The target is the alpha subunit of prefoldin, a chaperone, from an archaeon of the TACK group. The site lies along two helical stretches that mix charged and polar side chains with a few hydrophobic ones.

Target sequence: MSTEIHTYKTASELVKELDDEISRIKSLLGDYLRRLDEVRVKLEKMKKTQEALTKLTGGKVTGIKASQDSQVLDLMGLRVVVNASPEEEASTLEESIKTLQDKLNTLQRVRKALEPLSTLEEAGTSITVVKNDGIPTKILLKL

Starting antibody Fv: VH: QVQLVQSGAEVKKPGASVKVSCKAFGYTFTSYIIHWVRQAPGQGLEWVGWINLDSGTTNYAQKFQGRVTMTRDTSISTAYMELSRLRSDDTAVYYCARSIGYYAPFHIWGQGTMVTVSS VL: DIQMTQSPSSVSASVGDRVTIACRASESIDFALNWYQQRPGKAPQLLIYAAKYLKSGVPSRFSGSGSGTDFTLTINSLQPEDFATYYCQQGESQPATFGGGTKLEIK

Here is the predicted structure of the unmutated complex.
């Protein structure tokens, strides 16, 4: 959680900064969605291999140990997952995707709300923005 | 196998209400968004709204605001869409579809529920 | 609302042909463009997301391209199972909006 105060000489500076952040988040979302799809392919392949081995052995082999068991370490509050399963990878990506989508939605609403300010830019205005975790929450206009 | 199974076809008279269900199977990850999309005979796809299955929060297309209610029962992994004051132009196949979030693609679809509104 | 325009509305083609379908957004949607395939009497199925990524299990003969306002879906070496209606959909803003569809018919 961080709170910052930024002052802009023009609405164009603020809008550009918002547009750049929105674009960055959209690019991350595309990449994370693609990575999630790849992890889901791994899971489906593992399931099919397990089914084939079960059929081949008449039910004698019902599980495939793809790698070493995963471990979770606590390094001074940092959670370290060793040999993460495909399920753990998918869950991590899903959580990240949801967080980025919520931030994107908030930034896009702020961006839309700021459109009227672009018409006042050349009036010598001063724009002070309070941001919480990079998201504008309060705007002080000095006209 | 992850899939969405919808309730059966409905025939209604103008002015009535219909409630369509969408049950999720094979749920292995955190909560998702359920979208509702309809398709009138011979027509394209029209978004009706979504419900967040975790929070119960909804968002409806303006065209349906005041006539549609989306709910869910998390204990049985089922989403519902109720459309009231039915008109003949509400005749359509109603689909539920799942996404990971508001802007993500609709990666799993139900089989559709035909709702026919006629006198 | 962002309007999505598809062209052509229908295409008649033969097995083995290369088919290209266009989709245009009324304003920039960056890469937030999805493609769905709907076979007759069936629900739509996700084909391509974020303009260019194939959903798992979709054959490599399908590809998507474009950004901003102009997008294309290409099917190389058309197969009998590809005769369906194709829809684009923007995921940039709410409400989600779909193109009018392109019906692909066997010649």
């Amino acid at each position: 959680m961080s709170t910052e105060i930024h002052t802009y000489k023009t609405a164009s500076e603020l809008v550009k900064e918002l547009d750049d952040e929105i674009s960055r988040i959209k690019s991350l979302l595309g990449d994370y969605l693609r990575r999630l799809d790849e992890v889901r392919v791994k899971l489906e392949k593992m399931k099919k291999t397990q089914e084939a081995l079960t059929k081949l052995t008449g039910g004698k082999v019902t599980g495939i140990k793809a790698s070493q068991d995963s471990q979770v370490l606590d390094l001074m509050g940092l959670r370290v997952v060793v040999n993460a399963s495909p399920e753990e990878e998918a869950s991590t990506l899903e959580e990240s995707i949801k967080t980025l989508q919520d931030k994107l939605n908030t930034l896009q609403r702020v961006r839309k709300a700021l459109e009227p300010l672009s018409t006042l830019e050349e009036a010598g205005t001063s724009i002070t923005v309070v941001k919480n975790d990079g998201i504008p929450t309060k705007i002080l206009l000095k006209l | 196998q992850v899939q969405l199974v919808q309730s059966g076809a409905e025939v209604k008279k103008p002015g009535a209400s219909v409630k369509v269900s969408c049950k999720a199977f094979g749920y292995t990850f955190t909560s998702y968004i359920i979208h509702w999309v309809r398709q009138a005979p011979g027509q394209g796809l029209e978004w009706v709204g979504w419900i967040n299955l975790d929070s119960g929060t909804t968002n409806y297309a303006q065209k349906f605001q005041g006539r549609v209610t989306m709910t869910r029962d998390t204990s049985i992994s089922t989403a519902y869409m109720e459309l009231s004051r039915l008109r003949s132009d509400d005749t359509a196949v109603y689909y539920c579809a799942r996404s990971i979030g508001y802007y993500a693609p609709f990666h799993i679809w139900g089989q559709g529920t035909m709702v026919t509104v006629s006198s | 609302d962002i309007q999505m325009t598809q062209s052509p509305s229908s295409v008649s083609a033969s097995v083995g042909d290369r088919v290209t379908i266009a989709c245009r957004a009324s304003e920039s949607i960056d890469f937030a463009l999805n493609w769905y395939q709907q076979r007759p009497g069936k629900a739509p199925q996700l084909l391509i997301y974020a303009a260019k990524y194939l959903k798992s299990g979709v054959p490599s003969r399908f590809s998507g391209s474009g950004s901003g306002t102009d997008f294309t879906l290409t099917i190389n070496s058309l197969q009998p199972e590809d005769f369906a209606t194709y829809y684009c959909q923007q995921g940039e803003s709410q409400p989600a909006t779909f193109g009018g569809g392109t019906k692909l018919e066997i010649k």

Every structure and binding outcome here is computed, not measured. Antibody residues carry H: for the heavy chain or L: for the light, numbered sequentially along each, while target residues have no prefix. Each step mutates the parent, meaning the best design so far.

Q: Step 1 is L:Tyr53→His, in CDR-L2, where the tyrosine rests against Arg34. How does it look for binding?

A: Poor; predicted binding deteriorates, and the parent stays. The variant cannot be placed reliably on the target. Histidine's smaller, more polar ring may cover the long arginine side chain less well.

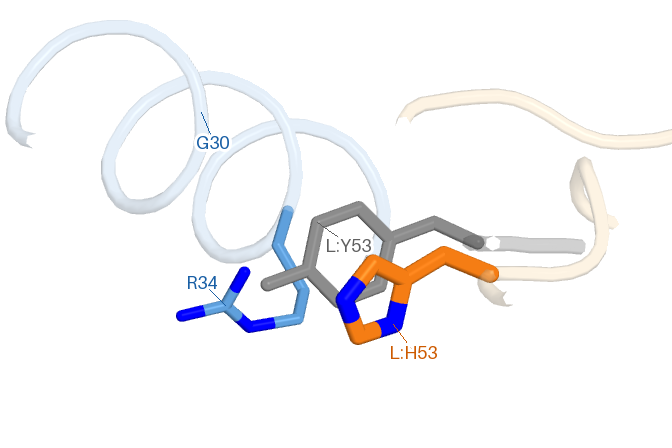
L:Tyr53→His, with the old side chain in gray, the new one in orange, and target residues Gly30 and Arg34 in blue. Throughout, dashed lines are the polar contacts of just the one model drawn; the text counts only contacts that most of the models share.

Q: Step 2 is H:Gly101→Thr, in CDR-H3, where the glycine only grazes Gln101. Is this variant predicted to bind less well than the parent?

A: No, it is predicted to bind better and becomes the parent. Threonine lies against Lys98 and Gln101 and hydrogen-bonds to the latter. Filling this space apparently outweighs the loss of hydrogen bonds from H:Tyr102 to Gln101 and from H:Tyr103 to Asn105 and Gln108.

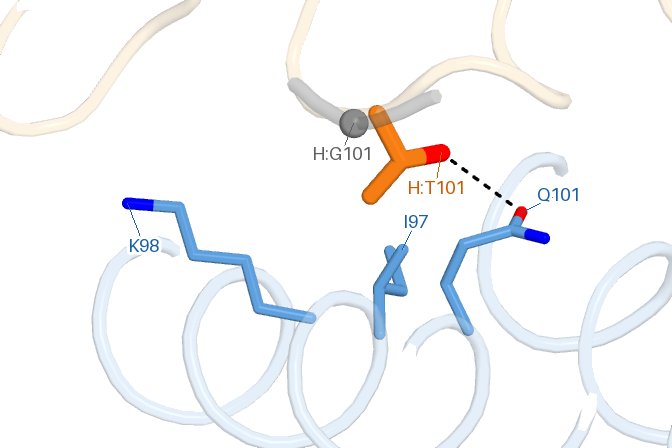
H:Gly101→Thr beside Ile97, Lys98 and Gln101.

Q: Step 3 is H:Arg98→His/L:Tyr49→Arg. The CDR-H3 arginine sits near the like-charged Arg40, and the framework tyrosine leans on Leu33 and Arg34. Hypothetically, would the pair make binding worse or better?

A: Far worse, by prediction, so it is dropped. No dependable pose emerges. An arginine beside Arg34 could trade packing for repulsion, though either mutation may be responsible.

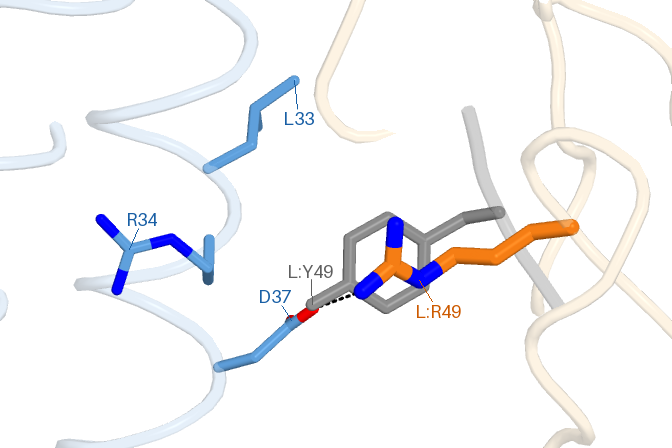
L:Tyr49→Arg beside Leu33, Arg34 and Asp37.

Q: Step 4 repeats L:Tyr53→His, now with H:Thr101 present and the tyrosine still against Arg34. Should it go into affinity maturation?

A: No; it seems to undermine modelled binding. Again the placement is uncertain, and the threonine does not appear to make the tyrosine dispensable.

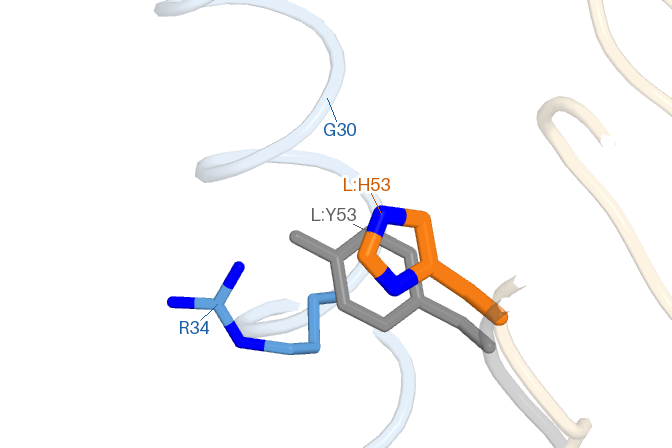
L:Tyr53→His near Gly30 and Arg34.

Q: Step 5 is H:Gly26→Phe/H:Ile100→Tyr. The CDR-H1 glycine brushes Lys47, while the CDR-H3 isoleucine nestles among Glu94, Ile97 and Lys98. How would you describe the impact on binding?

A: Strongly negative, the prediction suggests, and the parent stands. There is no trustworthy pose to inspect. Tyrosine may be too bulky for that space, or losing glycine may strain CDR-H1.

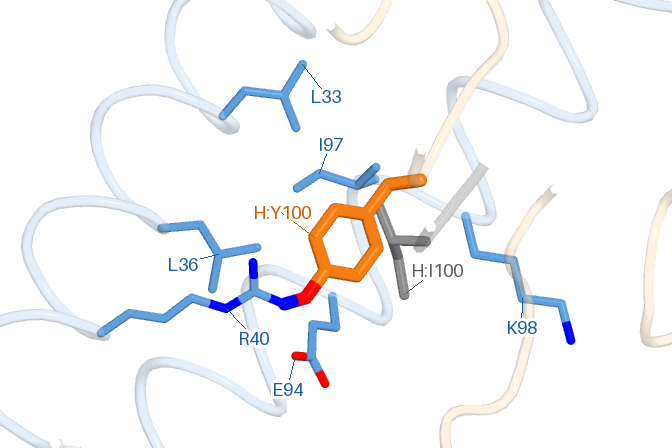
H:Ile100→Tyr among Leu33, Leu36, Arg40, Glu94, Ile97 and Lys98.

Q: Step 6 is H:Thr101→Gln/L:Tyr49→Asp. The threonine touches Lys98 and hydrogen-bonds to Gln101, and the tyrosine covers Leu33 and Arg34. How does this pair look?

A: Poor; computed binding weakens, and neither is kept. The aspartate forms a salt bridge with Arg34, but the glutamine retains only packing against Gln101. The antibody shifts, gaining contacts with Leu33 and Ser23 while losing its CDR-H1 hydrogen bonds to Glu94 and Lys98. The gains apparently do not repay the losses.

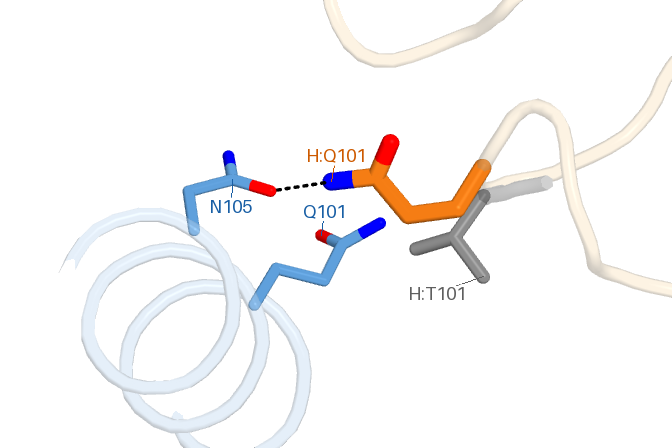
H:Thr101→Gln near Gln101 and Asn105, with the old binder laid onto the new pose.

Q: Step 7 is H:Ser31→Gln, in CDR-H1, where the serine's backbone hydrogen-bonds to Lys98. Is the variant expected to bind less well than the parent?

A: No, it is expected to bind about as well, and the parent is retained. Glutamine makes the same backbone bond, which probably explains why the swap matters little.

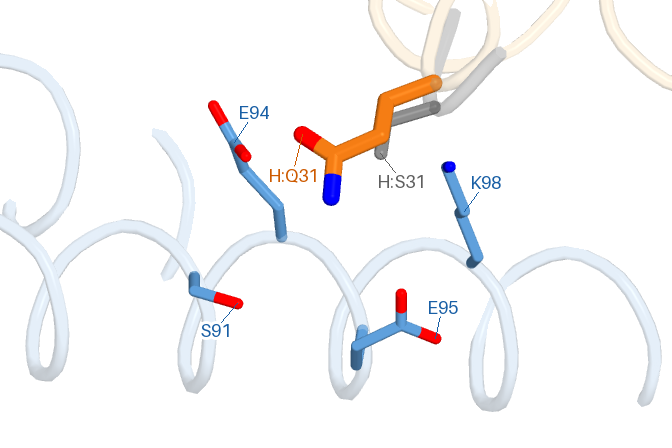
H:Ser31→Gln beside Ser91, Glu94, Glu95 and Lys98.

Q: Step 8 is L:Tyr49→Trp/L:Ser56→Pro. The tyrosine lies on Leu33 and Arg34, and the CDR-L2 serine hydrogen-bonds to Asp37 through backbone and side chain. Would binding, in principle, get worse or better?

A: Much worse, as modelled, so both are discarded. The complex has no convincing arrangement. Proline lacks both a hydroxyl and a backbone NH to offer Asp37, and tryptophan may crowd the helix, but their effects cannot be separated.

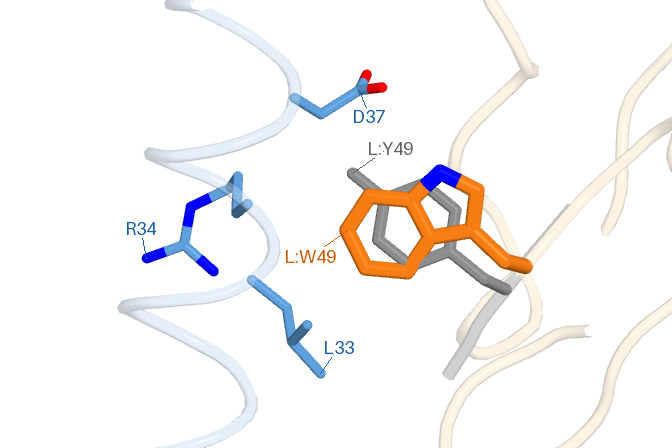
L:Tyr49→Trp beside Leu33, Arg34 and Asp37.

Q: Step 9 is H:Ser31→Ala/L:Tyr53→Lys, replacing the serine bonded to Lys98 and the tyrosine against Arg34. Should these be carried into affinity maturation?

A: No; they are predicted to undermine binding badly, leaving no reliable pose. Alanine could keep a backbone bond, so a positive lysine near Arg34 is the likelier cause, although it is not tested alone.

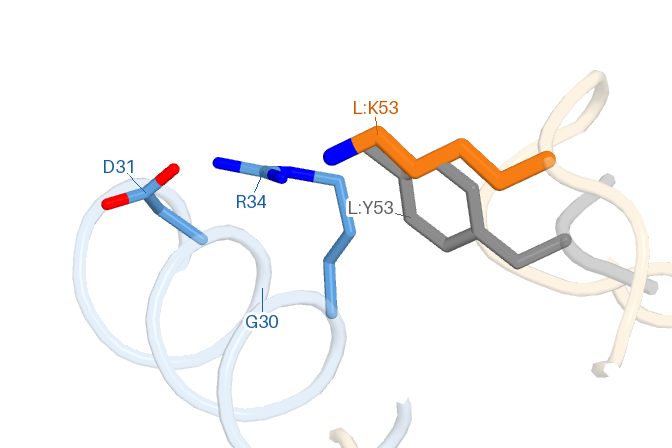
L:Tyr53→Lys near Gly30, Asp31 and Arg34.

Q: Step 10 is H:Arg98→Thr/H:Ile100→Val. The arginine is close to Arg40, and the isoleucine contacts Glu94, Ile97 and Lys98. What is the likely impact on binding?

A: Negative, by prediction, so the parent remains. Threonine makes no lasting target contact, valine keeps the same partners, and the H:Gln1 backbone gains a hydrogen bond to Glu44. Any relief of charge repulsion may be outweighed by valine's smaller surface or by lost support for the loop.

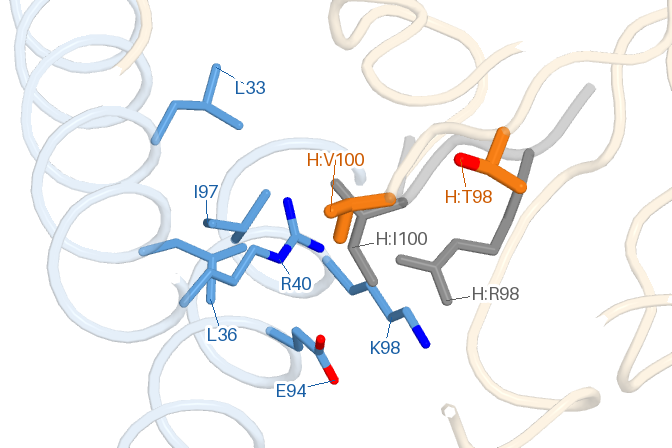
H:Arg98→Thr/H:Ile100→Val with Arg40, Glu94, Ile97 and Lys98.

Q: Step 11 is H:Tyr103→Phe/L:Phe31→Ile. The CDR-H3 tyrosine sits against Gln101, and the CDR-L1 phenylalanine against Lys26. How does this look for binding?

A: Promising: predicted binding improves, and both mutations enter the parent. Each new residue keeps its predecessor's partner, so the contacts do not explain the gain, and neither mutation can claim it alone.

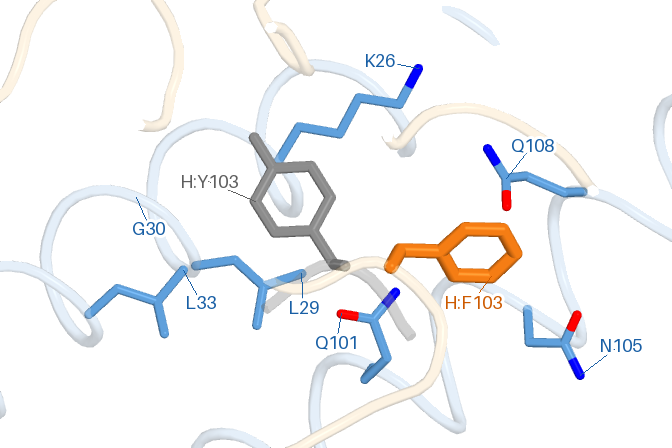
H:Tyr103→Phe among Lys26, Leu29, Leu33, Gln101, Asn105 and Gln108.

Q: Step 12 is L:Asp30→Lys, in CDR-L1, where the aspartate hydrogen-bonds to Ser23 and touches Lys26. Does the modelled variant bind less well than the parent?

A: Yes, far less well in the prediction, and it is set aside. No well-defined pose results. Reversing the charge next to Lys26 probably turns attraction into repulsion.

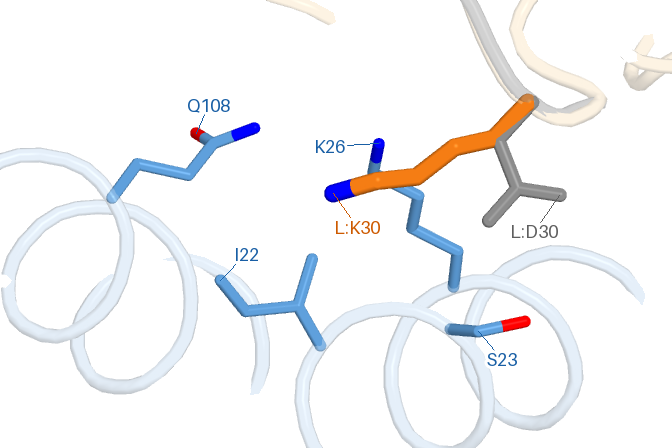
L:Asp30→Lys near Ser23 and Lys26, with the variant laid onto the parent's pose.

Q: Step 13 is H:Ile100→Leu. In the current parent, the isoleucine packs against Glu94 alone. Hypothetically, would this make binding worse or better?

A: Better, as computed, making this the new parent. Leucine reaches Glu94, Ile97 and Lys98, while H:Phe103 exchanges its packing against Gln101 for Lys26, Leu29 and Leu33. L:Tyr49 loses a hydrogen bond to the Arg34 backbone. A side chain of the same size but different branching may seat CDR-H3 better across both helices.

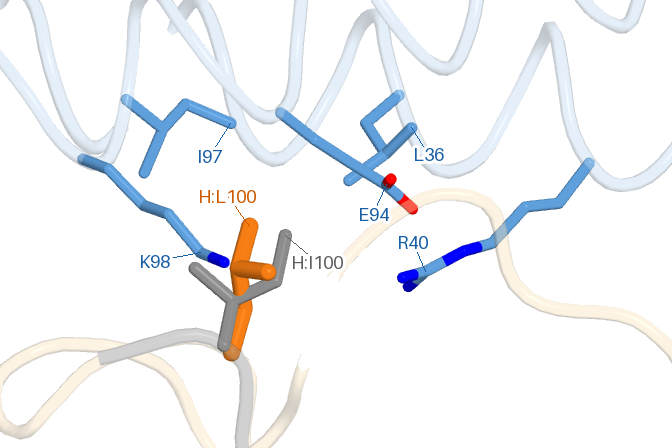
H:Ile100→Leu among Leu36, Arg40, Glu94, Ile97 and Lys98.

Q: Step 14 is H:Tyr32→His/L:Tyr53→His. The first tyrosine, in CDR-H1, hydrogen-bonds to Arg40 and Glu94, and the second now covers Gly30 and Arg34. Should the pair go into affinity maturation?

A: No; it seems to damage predicted binding severely. H:His32 has no stable target contact, and L:His53 keeps only Gly30. H:Thr101 also loses its hydrogen bond, and H:Phe103 leaves Leu29 and Leu33. The histidines may be too short to stand in for the tyrosines.

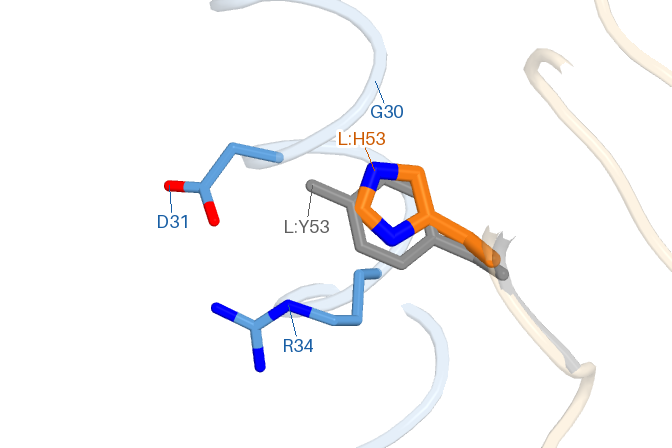
L:Tyr53→His beside Gly30, Asp31 and Arg34.

Q: Step 15 is L:Tyr53→His alone, replacing the ring over Gly30 and Arg34. How would you describe its impact?

A: Strongly negative, most likely, going by the prediction, so tyrosine stays. Histidine scarcely reaches either partner. H:Tyr32 loses its bond to Arg40, and H:Phe103 loses both Leu33 and its backbone bond to Gln101, suggesting that L:Tyr53 steadies the wider interface.

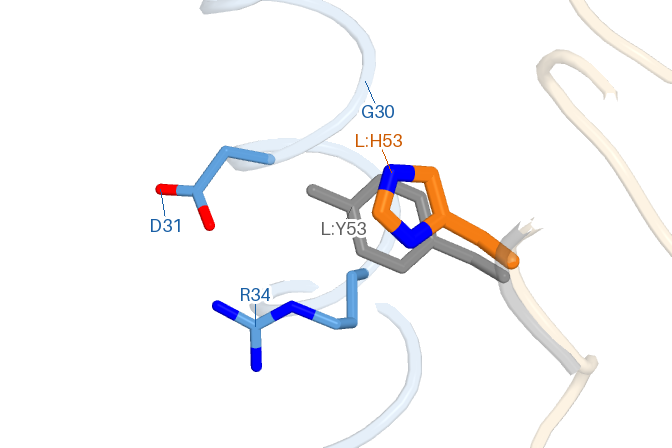
L:Tyr53→His with Gly30, Asp31 and Arg34.

Q: Step 16 is H:Ser31→Asn/L:Tyr49→Asp. The serine's backbone bonds to Lys98, and the tyrosine rests on Leu33 and Arg34. How does this combination look?

A: Very poor; computed binding falls sharply, and the parent is unchanged. With no credible pose, the cause is uncertain, but a small, charged aspartate is an unlikely substitute for a ring against Leu33.

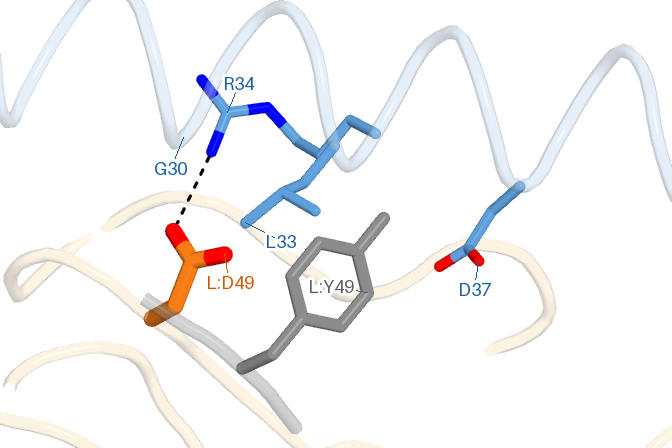
L:Tyr49→Asp near Gly30, Leu33, Arg34 and Asp37.

Q: Step 17 is H:Thr101→Val/L:Ser56→His. The threonine contacts Lys98 and hydrogen-bonds to Gln101, while the serine's backbone bonds to Asp37. Is this variant predicted to bind less well than the parent?

A: Yes, predicted binding is far weaker, and it is not kept. Valine preserves the packing but not the hydrogen bond, while histidine keeps the Asp37 bond and adds contact with Val41. H:Phe103 leaves Lys26 and Leu33 to lie against Gln101, losing its backbone bond there. Threonine's hydroxyl may help position the loop, though histidine could share the blame.

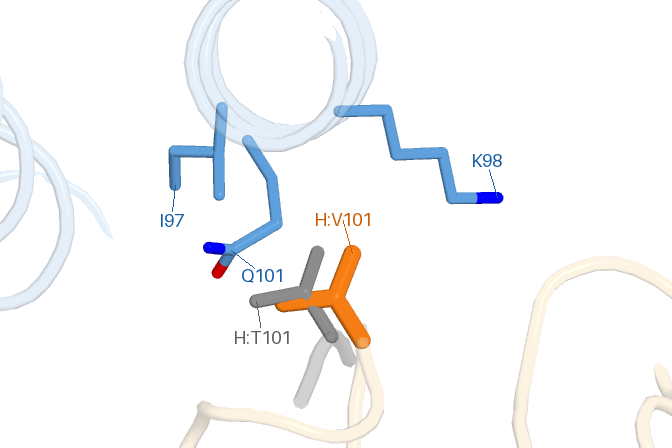
H:Thr101→Val beside Ile97, Lys98 and Gln101.

The best design overall comes from step 13. It carries H:Ile100→Leu/H:Gly101→Thr/H:Tyr103→Phe/L:Phe31→Ile, has a confidently modelled interface, and is predicted to bind far better than the start.

Final sequence: VH: QVQLVQSGAEVKKPGASVKVSCKAFGYTFTSYIIHWVRQAPGQGLEWVGWINLDSGTTNYAQKFQGRVTMTRDTSISTAYMELSRLRSDDTAVYYCARSLTYFAPFHIWGQGTMVTVSS VL: DIQMTQSPSSVSASVGDRVTIACRASESIDIALNWYQQRPGKAPQLLIYAAKYLKSGVPSRFSGSGSGTDFTLTINSLQPEDFATYYCQQGESQPATFGGGTKLEIK

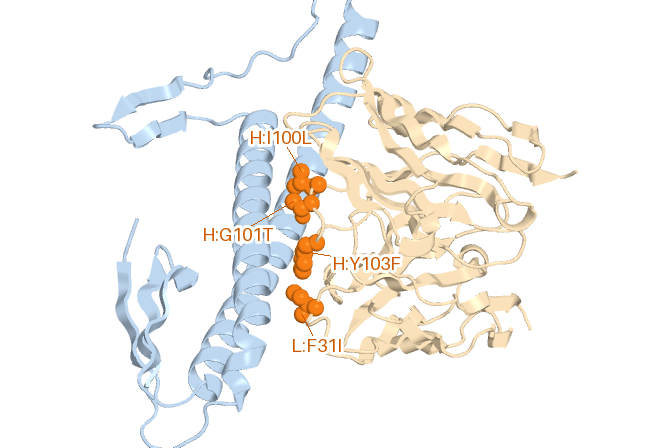
The whole final complex, with the target pale blue, the binder pale orange, and side chains that differ from the start as orange spheres.

Against this target, the predictions favor a CDR-H3 that spans both helices. That means a medium-sized aliphatic side chain, H:Leu100, against Glu94, Ile97 and Lys98, a small hydrogen-bonding one, H:Thr101, at Gln101, and a hydrophobic ring, H:Phe103, over Lys26, Leu29 and Leu33. Nearby, H:Tyr32 bridges Arg40 and Glu94, while H:Ser31 bonds through its backbone and tolerates glutamine.

On the light chain, they favor acidic L:Asp30 and L:Glu92 around Lys26, with nonpolar L:Ile31 alongside. L:Tyr49 and L:Tyr53 cover Gly30, Leu33 and Arg34, and the L:Ser56 backbone meets Asp37.

The clearest things to avoid are lysine in place of L:Asp30 and histidine in place of L:Tyr53. Replacing H:Tyr32, H:Thr101, L:Tyr49 or L:Ser56, or putting tyrosine or valine at H:100, also goes with weaker predicted binding, though that evidence comes only from paired mutations.